The target is a bacterial cupin domain-containing protein.

Target sequence: MISRYSPEAEFHTSEQCHILELHNSPLDEGCSIARARVEPGVTTQLHALHGTAERYVILTGEGQVSLGGRETLTVGELDVVTIAAGESQCITNIGEQDLVFLCVCTPRFRQENYVNLEP

Starting nanobody, numbered sequentially along the chain: QVQLVETGGGLVQPGGSLKLSCAASGSLSSFLVMGWYRQAPGKQRELVATMTYRGRTYSEDSVKGRFTISRDNAKNTVYLQMNSLKPEDTAVYYCNARDLKNIAIGYWGQGTQVTVSS

Computed backbone of the complex, before any changes:
Amino acid sequence: MISRYSPEAEFHTSEQCHILELHNSPLDEGCSIARARVEPGVTTQLHALHGTAERYVILTGEGQVSLGGRETLTVGELDVVTIAAGESQCITNIGEQDLVFLCVCTPRFRQENYVNLEP
Amino acid sequence: QVQLVETGGGLVQPGGSLKLSCAASGSLSSFLVMGWYRQAPGKQRELVATMTYRGRTYSEDSVKGRFTISRDNAKNTVYLQMNSLKPEDTAVYYCNARDLKNIAIGYWGQGTQVTVSS
Repeated sequence: MISRYSPEAEFHTSEQCHILELHNSPLDEGCSIARARVEPGVTTQLHALHGTAERYVILTGEGQVSLGGRETLTVGELDVVTIAAGESQCITNIGEQDLVFLCVCTPRFRQENYVNLEP
Repeated sequence: QVQLVETGGGLVQPGGSLKLSCAASGSLSSFLVMGWYRQAPGKQRELVATMTYRGRTYSEDSVKGRFTISRDNAKNTVYLQMNSLKPEDTAVYYCNARDLKNIAIGYWGQGTQVTVSS
């Protein structure tokens, strides 16, 4: 199965990033992959994914990631952030260019598992 | 303890201008990012503009070219210059700042009302 690159399908979310679903199919329950793009100075919505682990694979840019509300980690190109199922997460672009990373979810991302944690 | 206080809101006619100020209780150099958000009645809070500690700025498309974020480090103050105001800019405007210890939520001011109407 090939999931074709379709950049025109990118959309801006209320979670304050631009998302392009690269691969998310009911035919592959085990994994989904999205590209996230965060503009300089923007922090993504604080959230957690019920039942799904996530990895951010940083492609370009510089970020500060918050895990569990306590840890802040600086990340750059080809760093991988591993986020356990149910763990709170957000990332801030602290650089001068777009922060672009892959979101790899295992099992696949489902909107019904998304929990907004903003107060 | 970080405190942020917004001022400069008010009633203005369409096409008018306002300049919002956000005074911080401490040095701006302690923050990684600072920004302005707004919330209209019945809507979720949305990002308006941000600035990184290095001075890189971002503005949402709906305000790009009309709103400018800036700062004065000597006064520990962040500004939002709002030009060509439209009725859809009507909202409570909030200042936000984030540091290493509080990056997930950040620090928030109490907000200042901006109303654009004829």

All structures and outcomes here are predictions from a structural model, plausible but untested by experiment.

The first round makes L32S+T52N in the nanobody. Leu32 in CDR1 rests against the target's Gln64, and Thr52 in CDR2 against its Pro40 and Ile94. The variant ranks far higher and becomes the current lead. The pose shifts, with Ser32 hydrogen bonding to Gln64 and Asn52 to the backbone of Ile94. Both edits replace simple packing with polar pairing, which probably suits these exposed groups, though neither can be credited alone.

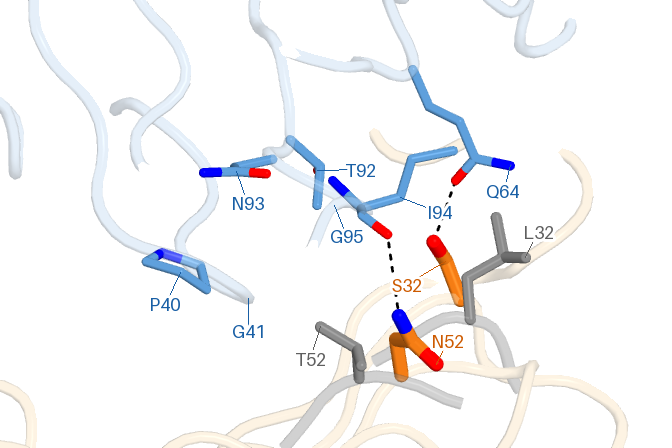
L32S+T52N near the target's Gln64, Pro40 and Ile94, with old side chains gray, new ones orange and target residues blue. The close-ups each come from a single predicted structure, whose polar contacts are dashed; only those that persist from model to model count as bonds in the text.

Round 2 tries Y53T+R98P. Tyr53 in CDR2 lies against the target's Ile94, while Arg98 in CDR3 touches Thr43 and forms a salt bridge with Glu118. The pair ranks far lower, and no reliable pose emerges. Threonine offers less surface than an aromatic ring, and proline removes the charge and constrains the backbone, so either could be responsible.

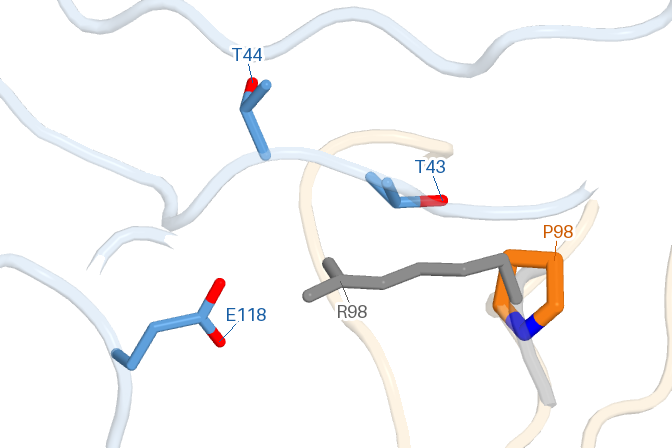
R98P laid onto the earlier pose, beside the target's Thr43 and Glu118.

Y58N+R98H changes Arg98 again, along with CDR2's Tyr58, which covers the target's Pro40. This design also ranks far lower and cannot be placed with confidence. Histidine, shorter and mostly neutral, is probably a poor partner for Glu118, and asparagine has no ring to lay against proline.

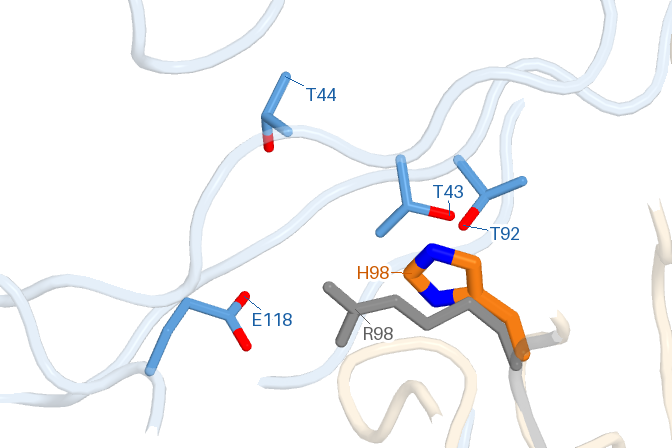
R98H laid onto the earlier pose, near the target's Thr43 and Glu118.

Next comes N52D+K101N. Asn52 bonds to the target's Ile94 backbone, and Lys101 in CDR3 uses its own backbone to bond with Thr72. The variant falls far below the current lead, leaving its pose uncertain. Aspartate lacks asparagine's hydrogen bond donor and brings negative charge to an acidic surface, a plausible cause that cannot be separated from the Lys101 edit.

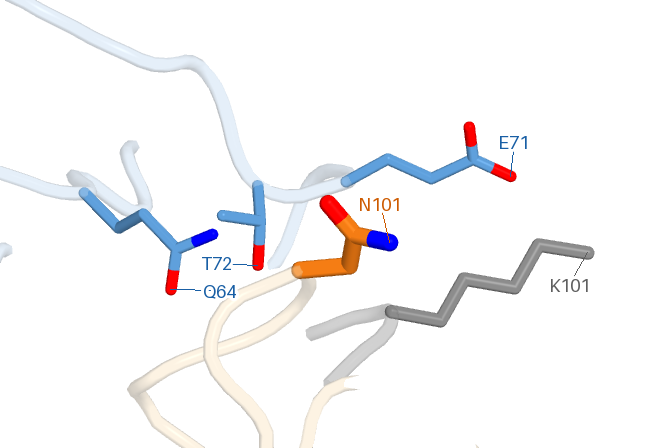
K101N laid onto the earlier pose, by the target's Glu71 and Thr72.

Round 5 combines T50I+Y58R in CDR2. Thr50 bonds to the backbone of the target's Pro40 and touches Gly41, with Tyr58 against the same proline. The result ranks far lower, without a dependable pose. Isoleucine has no hydroxyl to offer the backbone, and flexible arginine may cover the proline less well than tyrosine.

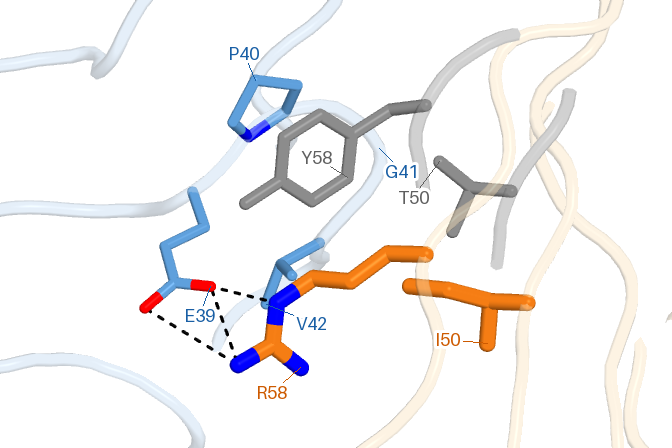
T50I+Y58R beside the target's Glu39, Pro40, Gly41 and Val42.

In R56Y+G106A, CDR2's Arg56 starts out in a salt bridge with the target's Glu96, while CDR3's Gly106 has no lasting contact. This variant ranks far higher and takes over as the current lead. Tyr56 lies across Gly95 and Glu96, and the binder's Asn52 now also bonds to the backbone of Asn93 and Gly95. A flat ring may fit over glycine and settle CDR2 well enough to outweigh the lost salt bridge. Ala106 makes no steady contact, but could help by stiffening its loop.

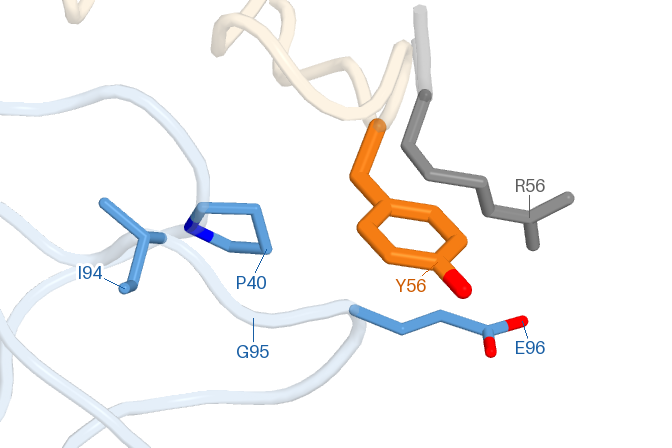
R56Y beside the target's Ile94, Gly95 and Glu96.

Round 7 tests S32R+N102S. Ser32 bonds to the target's Gln64, and CDR3's Asn102 to Ser66, the Gly69 backbone and, through its main chain, Thr72. The edits rank far lower and yield no trustworthy pose. Arginine may be too large for the space by Gln64, or serine too short to span asparagine's partners.

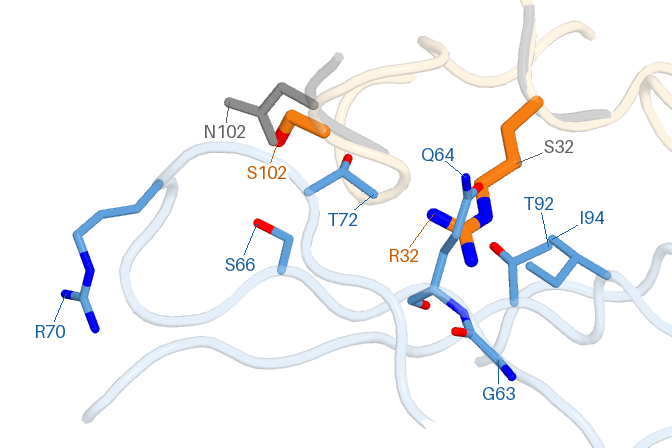
S32R+N102S laid onto the earlier pose, near the target's Gln64, Ser66 and Thr72.

K101L+A106T alters CDR3 at Lys101, whose backbone pairs with the target's Thr72, and at Ala106, which stays clear of the target. The design ranks far lower. Leu101 keeps the backbone bonds and Thr106 only grazes Glu118 and Pro119, but the binder's Leu100 loses its bond to Thr72 and Thr50 its bond to Pro40. The contacts hardly explain so large a drop, although both edits tried at 101 remove a positive charge near an acidic target.

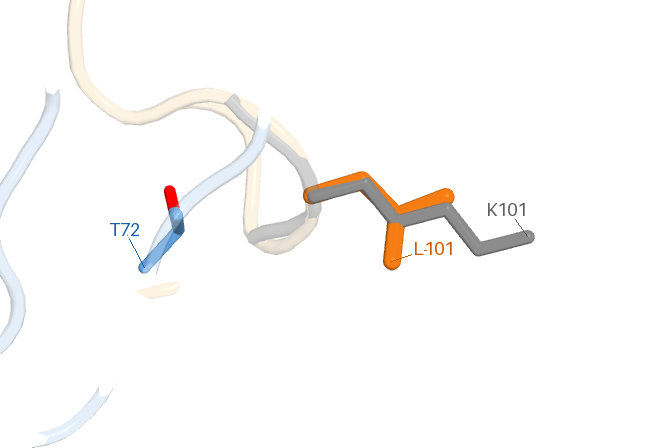
K101L next to the target's Thr72.

Round 9 makes Y53I+A104G, where Tyr53 touches the target's Ile94 and CDR3's Ala104 touches Leu46. It ranks lower. Ile53 holds no steady contact, and Gly104 merely brushes Leu46, Ser66 and Cys90. Both smaller side chains appear to give up useful hydrophobic packing.

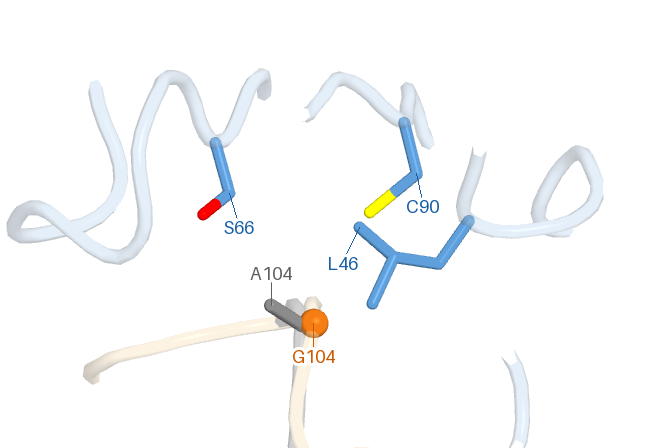
A104G near the target's Leu46, Ser66 and Cys90.

L100E+I103P follows in CDR3. The backbones of both old residues bond to the target's Thr72, and Ile103 nestles among Gln64, Val65, Ser66, Cys90 and Ile91. The variant ranks far lower, with no convincing placement. Proline cannot donate a backbone hydrogen bond and would probably fill that site poorly, while glutamate adds charge that the target may repel.

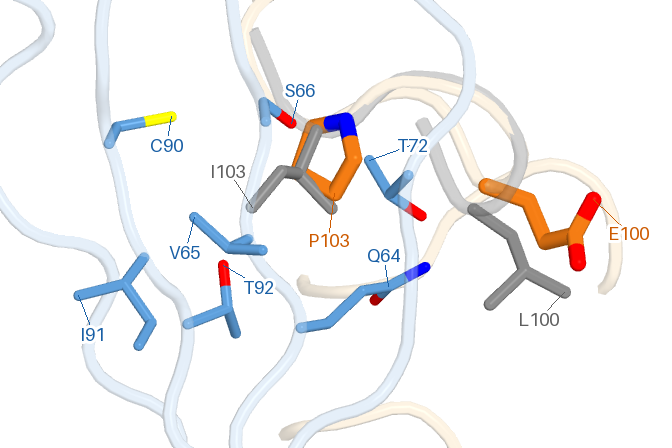
L100E+I103P by the target's Gln64, Ser66, Thr72 and Cys90.

Round 11 brings S32D+T50S. Ser32 bonds to the target's Gln64, while Thr50 bonds to the Pro40 backbone and leans on Gly41. The pair lands far below the current lead, and its pose is unresolved. Serine keeps the hydroxyl at 50 but loses a methyl group, so either reduced packing or aspartate's charge could be the cause.

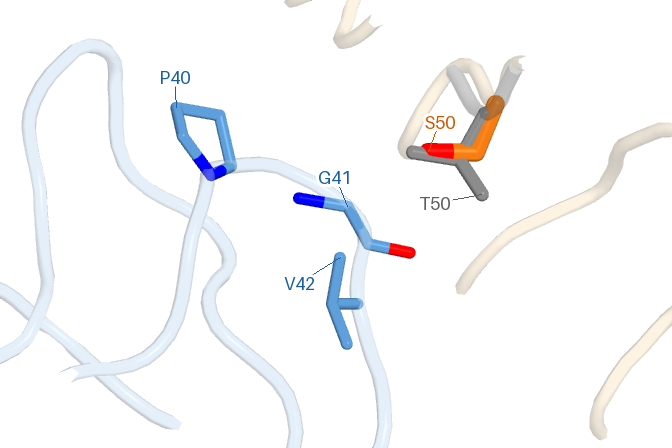
T50S laid onto the earlier pose, beside the target's Pro40, Gly41 and Val42.

Y58W+R98K changes Tyr58, now against the target's Glu39, Pro40 and Val42, and Arg98, still touching Thr43 and paired with Glu118. These conservative edits rank lower. Trp58 gains a hydrogen bond to Glu39 but leaves Pro40, and Lys98 keeps Thr43 but loses the salt bridge. The binder's Thr50 and Arg54 also lose bonds to the target's backbone. Shape and reach seem to matter beyond aromatic character or charge.

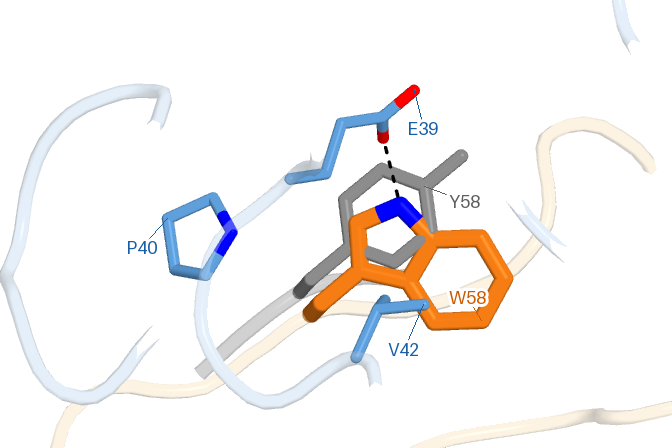
Y58W beside the target's Glu39, Pro40 and Val42.

Round 13 applies Y53W+Y56L to the tyrosines resting on the target's Ile94 and on Gly95 and Glu96, respectively. The design ranks far lower. Trp53 still touches Ile94, but Leu56 reaches only Glu96, and the binder's Asn52 loses its bonds to Asn93 and Gly95. Those bonds appeared when Tyr56 was introduced, which suggests that its ring supports them, though tryptophan's bulk could also interfere.

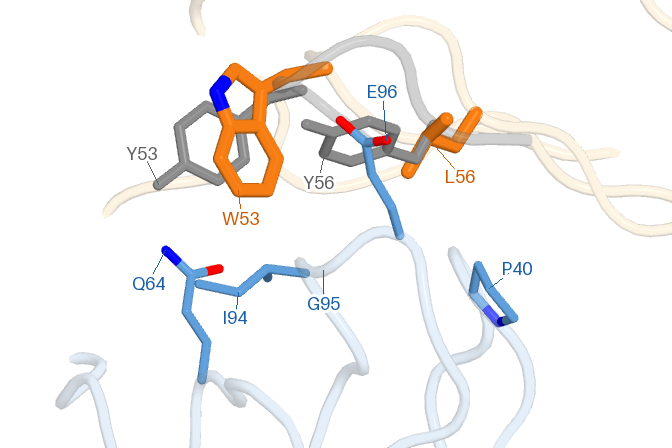
Y53W+Y56L near the target's Ile94, Gly95 and Glu96.

V33T is a single edit in CDR1, where Val33 touches the target's Gly41 and Thr92. It ranks higher and becomes the current lead. Thr33 keeps only the Gly41 contact, while the binder's Thr50 gains packing on Val42 and lets go of the Pro40 backbone. A small polar residue may suit this exposed backbone better than valine, although Thr33 shows no new hydrogen bond to explain the gain.

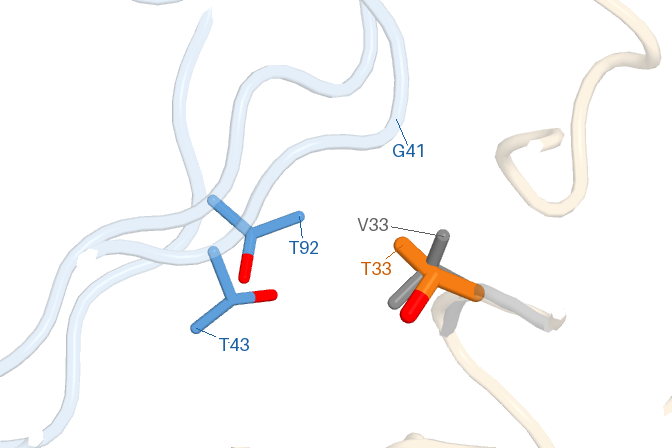
V33T near the target's Gly41, Thr43 and Thr92.

T50H replaces Thr50, which now bonds to the target's Gly41 backbone and packs against Gly41 and Val42. The variant ranks lower. His50 preserves the hydrogen bond but loses Val42, which the binder's Leu47 touches instead. Threonine's compact pairing of hydroxyl and methyl probably fits best, consistent with the earlier isoleucine and serine variants.

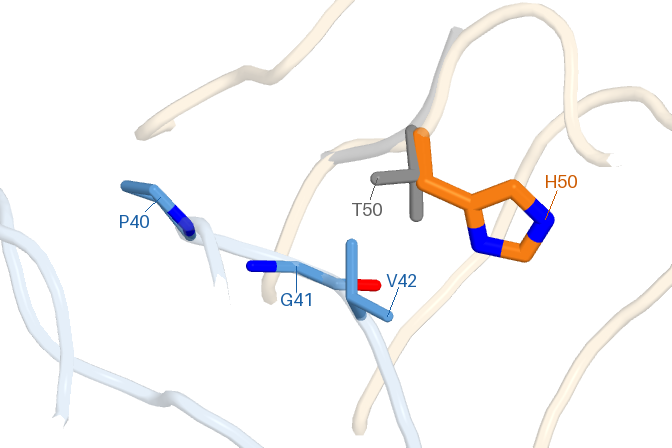
T50H beside the target's Pro40, Gly41 and Val42.

T33S trims Thr33, which sits against the target's Gly41. The design ranks about level, so the current lead stays. Ser33 adds a hydrogen bond to the Gly41 backbone, while the binder's Thr50 switches its own from Gly41 to Pro40. Either small hydroxyl residue seems acceptable at 33.

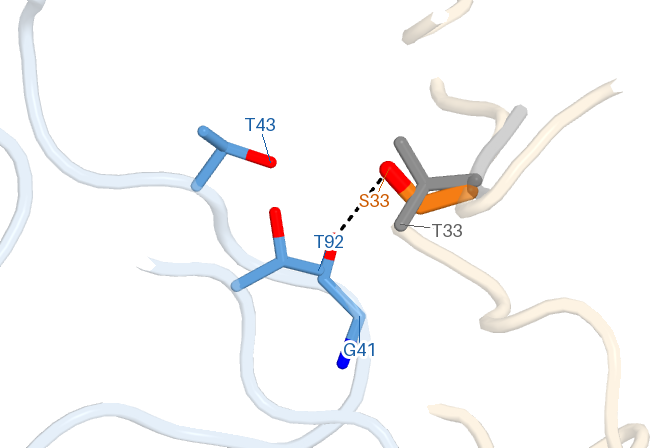
T33S near the target's Gly41, Thr43 and Thr92.

The best design overall carries L32S+V33T+T52N+R56Y+G106A. It ranks far higher than the start, and its interface is predicted with confidence.

Final sequence: QVQLVETGGGLVQPGGSLKLSCAASGSLSSFSTMGWYRQAPGKQRELVATMNYRGYTYSEDSVKGRFTISRDNAKNTVYLQMNSLKPEDTAVYYCNARDLKNIAIAYWGQGTQVTVSS

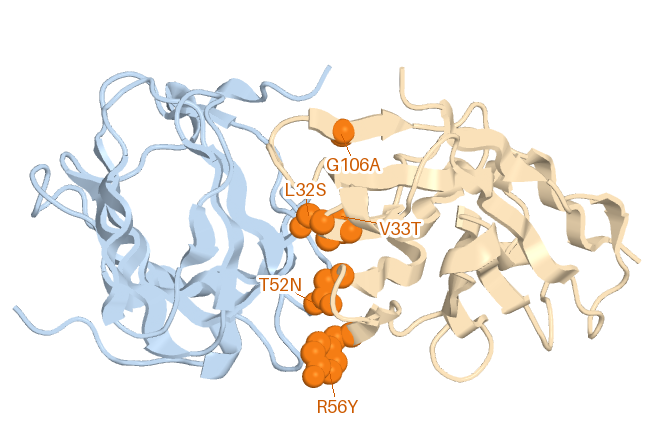
The final complex, with the target pale blue, the binder pale orange and side chains that differ from the start as orange spheres.

For this target, the predictions favor small polar side chains facing its exposed backbone and amide groups: the binder's Ser32 at Gln64, threonine or serine at 33 and Thr50 at Gly41, and Asn52 along Asn93 to Gly95. They favor tyrosines at 53, 56 and 58, covering the target's Ile94, Gly95 and Pro40, and retain Arg54 and Arg98 opposite its Glu62 and Glu118. In CDR3, the favored design keeps the backbone of residues 100 to 103 bonded to the target's Thr72, with Asn102 reaching Ser66, Ile103 packed near Cys90 and Ala104 against Leu46.

The predictions argue against added acidic residues, prolines in CDR3, bulk at 32 or 50, and replacing those tyrosines, Arg98 or Lys101. Most of these changes were tested in pairs, so the evidence for individual positions is firmest at 33 and 50.